User: The target is an SRPBCC family protein from Rhodospirillales, and the binder is an antibody Fv. What is the site like?

Target: MASRNIAFNLVVKAPRPAVFAWLGDHEKFGSLLPGRTKRIIDGTGPGGVNGAGSVRRVSFGVSYTDEKVTALIPDEYVEYTVIEGSPVKNHLGCIRLTDTADGGTEIDYRITFDPRISFLGAPTEMLVRHILGGGLAKLKQRVERAA

Starting design: VH: EVQLVQSGAEVKKPGASVKVSCKASGYTLTDYGTYWVRQAPGQGLEWIGEIDLLEDYINFNEKFKSRATLTVDTSTSTAYLELSSLRSEDTAVYYCARKSLPTYWGQGTLVTVSS VL: DIQMTQSPSSLSASVGDRVTITCKASQNIFFLLAWFQQKPGKAPKGLIYSASSLQSGVPSRFSGSGSGTDFTLTISSLQPEDFATYYCQQTLISPLTFGQGTKVEIK

Expert: Target strands present Arg36, Arg57, Ser59, Phe60 and Tyr64, with a short loop at Gly61 and Val62. A largely hydrophobic helical patch includes Phe119, Pro123 and Leu127. All structures and binding outcomes here are predicted, not measured. Binder residues are marked heavy or light and numbered sequentially along each chain; unmarked residues are the target's.

User: One variant puts arginine in place of heavy Tyr57, which rests against Arg36, and threonine in place of light Ser52, which meets Phe119. Does predicted binding go down?

Expert: Yes, it goes down, and no reliable pose emerges. Repulsion between the arginines is plausible, but neither change is tested alone.

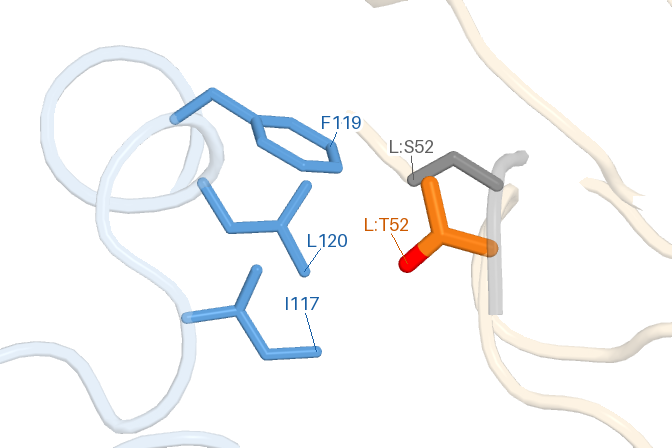
Threonine in place of light Ser52 near Ile117, Phe119 and Leu120, with the old side chain gray, the new orange and target residues blue. The close-ups each come from a single predicted structure, whose polar contacts are dashed; the text counts only contacts that most of the models share.

User: Light Phe30 lies against Met126, Leu127 and His130. Does tyrosine in its place sacrifice binding strength?

Expert: Yes, predicted strength drops. The pose is uncertain, but the added hydroxyl may be costly to bury on this mostly nonpolar patch.

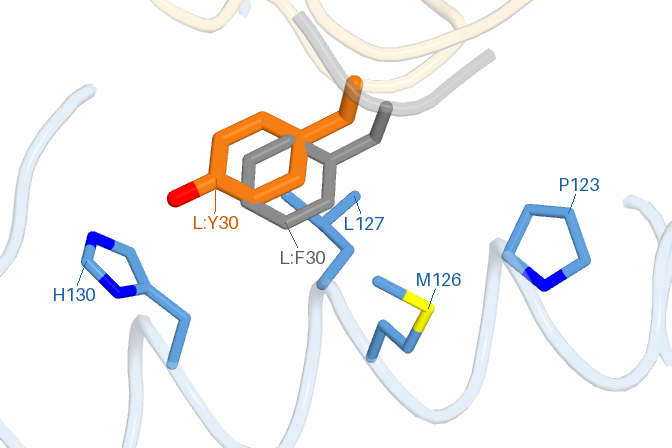
Tyrosine in place of light Phe30, near Met126, Leu127 and His130.

User: Heavy Leu54 leans on Arg57, while heavy Glu55 forms a salt bridge with Arg36 and a hydrogen bond with Ser59. What is the net effect of aspartate and leucine in their respective places?

Expert: A large net loss in predicted binding, with no dependable pose. Giving up packing and polar contacts together may unsettle this loop.

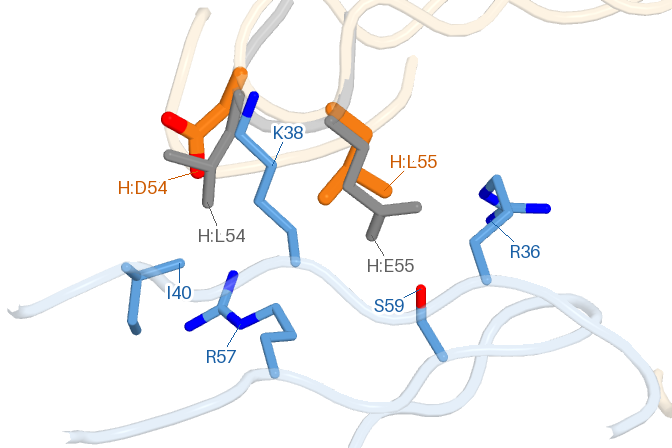
Aspartate and leucine in place of heavy Leu54 and Glu55, overlaid on the earlier pose near Arg36, Arg57 and Ser59.

User: Light Phe31 contacts Pro87, Leu120, Pro123, Thr124 and Leu127. Could asparagine in its place, with leucine in place of heavy Glu55, the partner of Arg36, weaken the interaction?

Expert: Yes, it is predicted to weaken greatly. The new contacts are unresolved, though a small amide probably cannot cover the surface that the ring does.

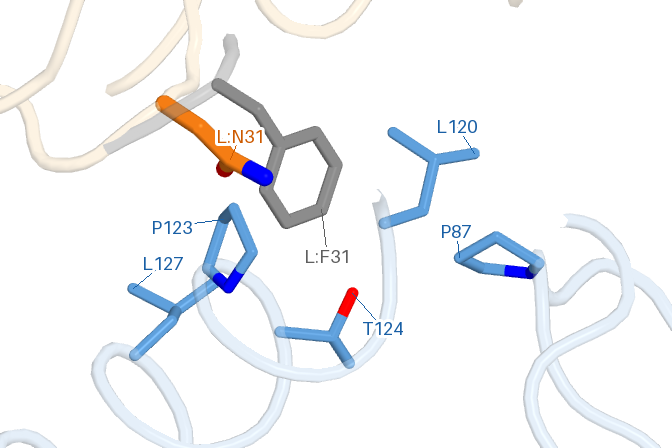
Asparagine in place of light Phe31, near Pro87, Pro123 and Leu127.

User: Would valine in place of heavy Leu54, against Arg57, hurt the binder's grip?

Expert: Yes, the modelled grip weakens sharply, and the pose is unclear. Valine is shorter and may fail to reach the arginine's hydrocarbon stem.

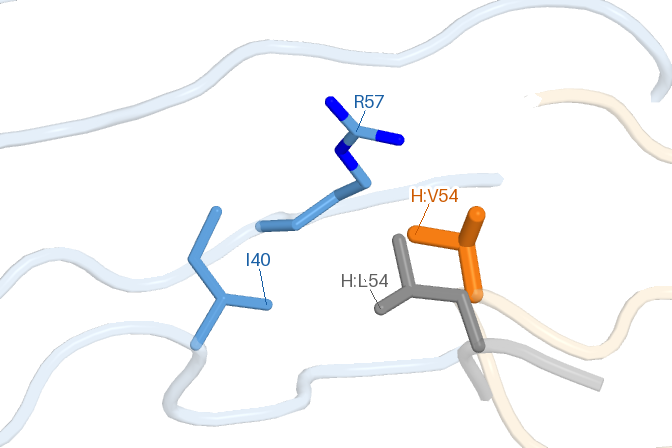
Valine in place of heavy Leu54, overlaid on the earlier pose near Ile40 and Arg57.

User: Heavy Tyr35 grazes Val62, heavy Tyr57 meets Arg36, and light Leu92 contacts Phe60 and bonds backbone to backbone with Gly61. With arginine, phenylalanine and valine in their respective places, is the effect on affinity positive, negative or null?

Expert: Strongly negative in the prediction. With simultaneous changes and no trustworthy pose, the cause stays open.

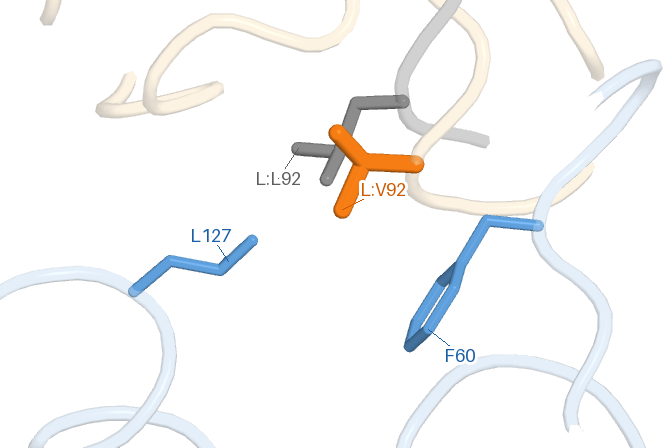
Valine in place of light Leu92, near Phe60 and Leu127.

User: With only isoleucine in place of heavy Tyr57, beside Arg36, does binding go down?

Expert: Yes, predicted binding falls steeply. No pose is reliable, but a flat ring probably suits arginine's flat, charged group better than a branched chain does.

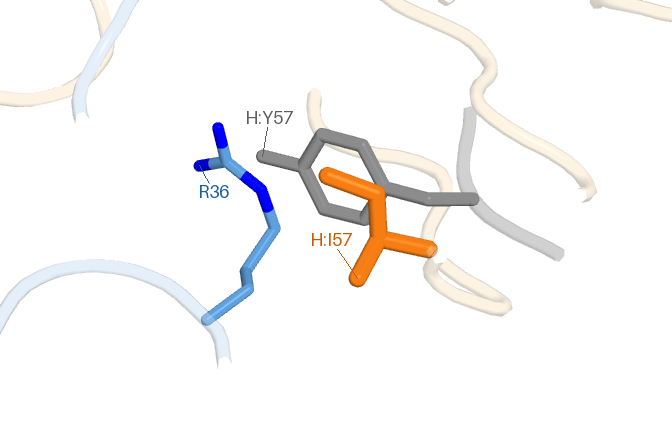
Isoleucine in place of heavy Tyr57, near Arg36.

User: Does tyrosine in place of light Phe30, on the helical patch, plus glutamine in place of light Leu96, against Gly61, sacrifice strength?

Expert: Yes, much predicted strength is lost, and the pose is uncertain. The loss exceeds that with the tyrosine alone, suggesting that a polar amide beside Gly61 adds a cost.

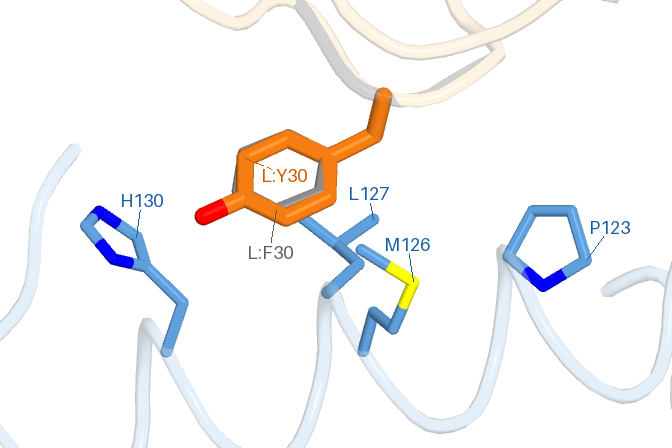
Tyrosine in place of light Phe30, overlaid on the earlier pose near Met126, Leu127 and His130.

User: Take aspartate in place of heavy Tyr57, against Arg36, with leucine in place of light Phe30 and tyrosine in place of light Phe31, both on the helical patch. What is the net effect?

Expert: A large computed loss in binding, without a clear pose. Any attraction between aspartate and Arg36 apparently fails to offset the altered aromatic contacts.

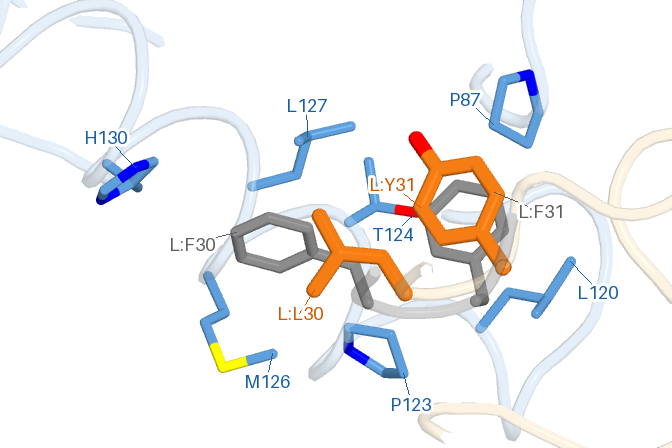
Leucine and tyrosine in place of light Phe30 and Phe31, near Pro123, Leu127 and His130.

User: Could methionine in place of light Thr91, which sits against Val62, weaken the interaction?

Expert: Yes, it is expected to weaken severely. Its placement is unresolved, but the longer side chain may crowd the target's loop.

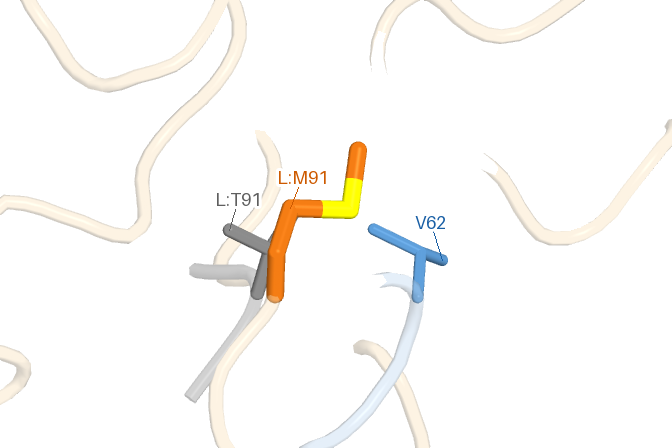
Methionine in place of light Thr91, near Val62.

User: Would asparagine in place of heavy Glu55, which bonds to Arg36 and Ser59, hurt the grip?

Expert: Yes, predicted binding weakens, with no settled pose. Asparagine cannot form the salt bridge and probably offers little packing in return.

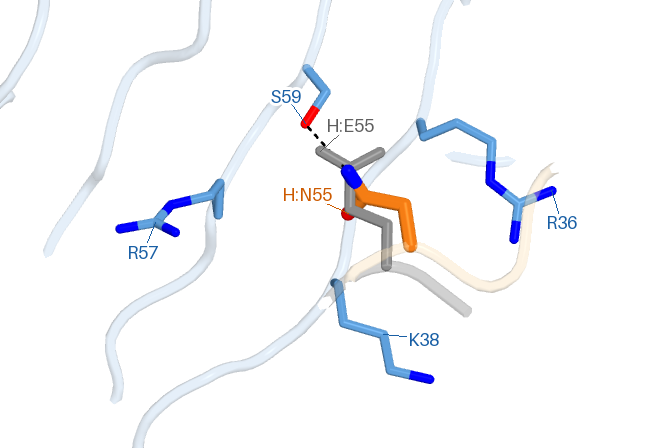
Asparagine in place of heavy Glu55, near Arg36 and Ser59.

User: The running best is still the starting design, where heavy Ser100 just brushes Val62. Is the effect of glycine in its place positive, negative or null?

Expert: Strongly positive for predicted affinity, and this becomes the running best. The glycine forms a backbone-to-backbone hydrogen bond with Val62. The backbones of heavy Asp31 and heavy Gly33 gain bonds to Arg57 and Tyr64 respectively, and heavy Tyr32 settles against Tyr64, while heavy Lys99 loses its packing with Val62. Removing the side chain probably lets the loops fit more closely.

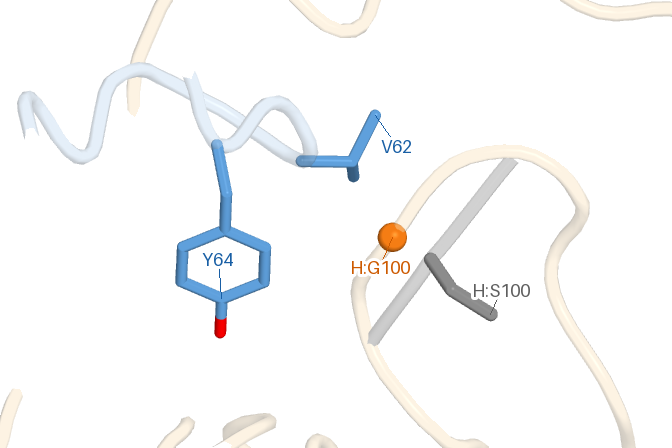
Glycine in place of heavy Ser100, near Val62 and Tyr64.

User: Heavy Glu55 still bonds to Arg36 and Ser59, and light Ser52 meets Phe119. With leucine and alanine in their respective places, does binding go down?

Expert: No, predicted binding goes up, and both changes carry forward. Leucine gives up the polar bonds but stays against Arg36, and alanine stays against Phe119. Heavy Lys99 is no longer near the like-charged Arg36, and light Phe31 loses Leu120. Nonpolar packing and reduced repulsion may compensate, though neither change is isolated. The earlier losses with this leucine involve different accompanying changes and lack the glycine, so context seems to matter.

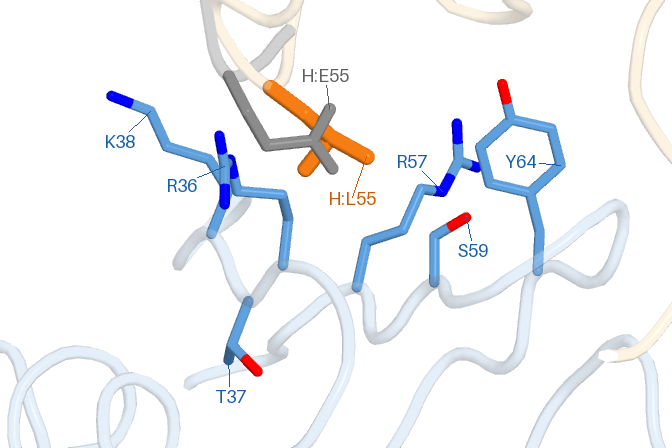
Leucine in place of heavy Glu55, near Arg36, Ser59 and Tyr64.

User: Light Ser53 skims Ile117, light Leu92 contacts Phe60 and Gly61, and light Ser94 has no steady partner. Do threonine, phenylalanine and threonine in their respective places sacrifice strength?

Expert: No, predicted strength improves, and all three join the running best. Phenylalanine keeps the Phe60 contact and the Gly61 backbone bond while also reaching Leu127. The threonines only graze Ile117 and Gly61. A ring spanning strand and helix is a plausible explanation, but its share cannot be separated.

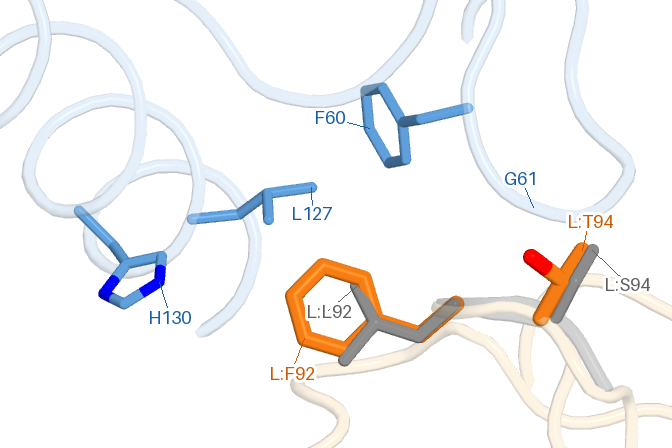
Phenylalanine and threonine in place of light Leu92 and Ser94, near Phe60, Gly61 and Leu127.

User: Heavy Lys99 now hydrogen-bonds to Ser59 and lies along Val62 and Tyr64. What is the net effect of alanine in its place?

Expert: A net loss in predicted binding, so lysine stays. Alanine loses the bond and scarcely reaches Val62 or Tyr64, suggesting that lysine's long stem and polar tip are useful here.

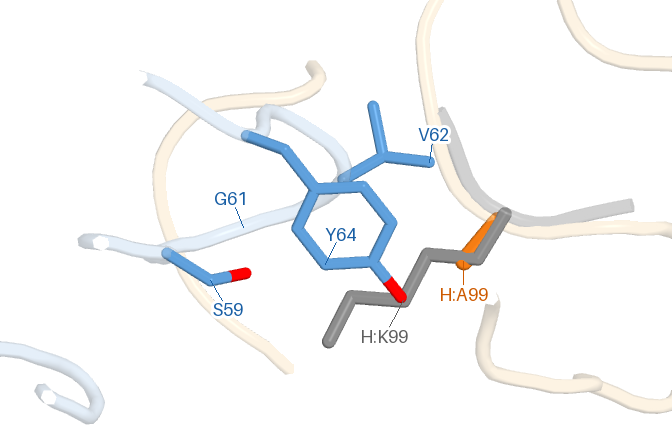
Alanine in place of heavy Lys99, near Ser59, Val62 and Tyr64.

User: Could glutamate in place of heavy Asp31, whose backbone bonds to Arg57, weaken the interaction?

Expert: Unlikely; predicted binding stays similar, and the running best keeps aspartate. The bond persists, presumably because a backbone contact depends little on side-chain length.

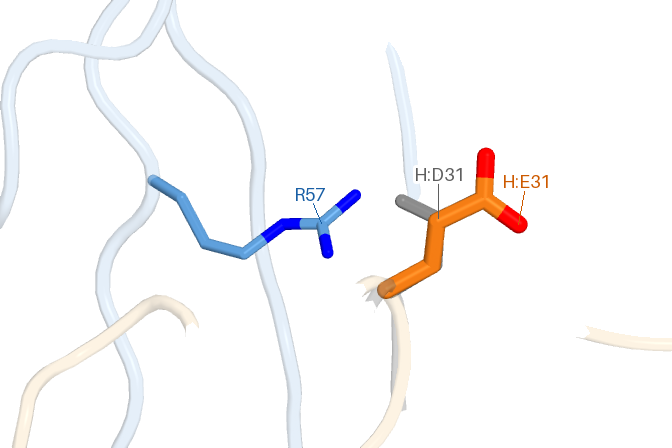
Glutamate in place of heavy Asp31, near Arg57.

User: Heavy Glu50 brushes Gly61, light Thr53 skims Ile117, and light Leu96 rests on Gly61 and Val62. Would tyrosine in place of each of the first two, and glutamine in place of the third, hurt the grip?

Expert: Yes, the modelled grip weakens, so the running best stands. Heavy Tyr50 bonds to Tyr64, and light Tyr53 bonds to the Pro87 backbone while contacting Pro87, Arg116, Ile117 and Leu120. Heavy Leu55 and heavy Lys99 also gain contacts. However, light Gln96 hardly reaches Gly61, and the backbone bonds from light Thr91 to Val62 and light Phe92 to Gly61 disappear. A looser fit around that loop may outweigh the additions.

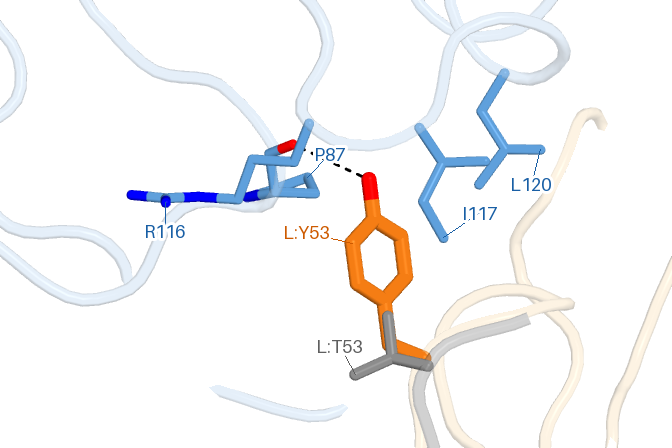
Tyrosine in place of light Thr53, near Pro87, Arg116, Ile117 and Leu120.

User: Which design is best overall?

Expert: The one carrying heavy Leu55 and Gly100 with light Ala52, Thr53, Phe92 and Thr94. It is predicted to bind far better than the start, with a confidently modelled interface.

Final design: VH: EVQLVQSGAEVKKPGASVKVSCKASGYTLTDYGTYWVRQAPGQGLEWIGEIDLLLDYINFNEKFKSRATLTVDTSTSTAYLELSSLRSEDTAVYYCARKGLPTYWGQGTLVTVSS VL: DIQMTQSPSSLSASVGDRVTITCKASQNIFFLLAWFQQKPGKAPKGLIYSAATLQSGVPSRFSGSGSGTDFTLTISSLQPEDFATYYCQQTFITPLTFGQGTKVEIK

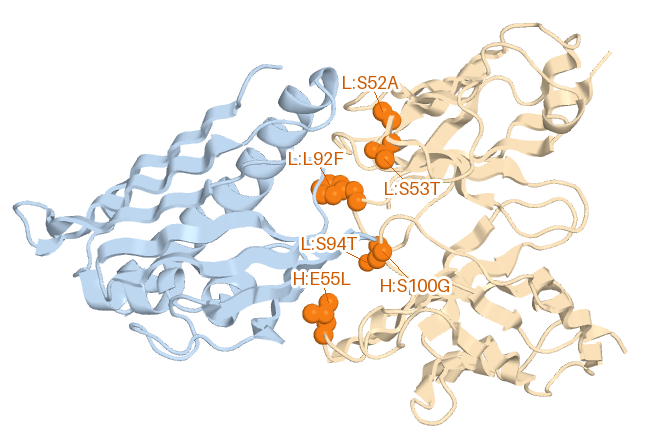
The whole final complex, with the target pale blue, the binder pale orange and side chains that differ from the start as orange spheres.

User: What does this target want from a binder?

Expert: The predictions favor a close backbone fit around Gly61 and Val62. Glycine at heavy 100 has the clearest support, alongside compact light Thr91, nonpolar light Leu96 and aromatic light Phe92. Heavy Lys99 supplies reach toward Ser59 and Tyr64, while heavy 31 accepts either acid.

They also favor phenylalanines at light 30 and 31 on the helical patch, heavy Leu54 against Arg57, and heavy Tyr57 against Arg36. Heavy Leu55 and light Ala52 are supported only as a pair.

They disfavor valine at heavy 54, asparagine at heavy 55, isoleucine at heavy 57, alanine at heavy 99, methionine at light 91, and added polarity at light 30 or probably light 96. Extra contacts elsewhere appear a poor trade for the backbone bonds to the target's short loop.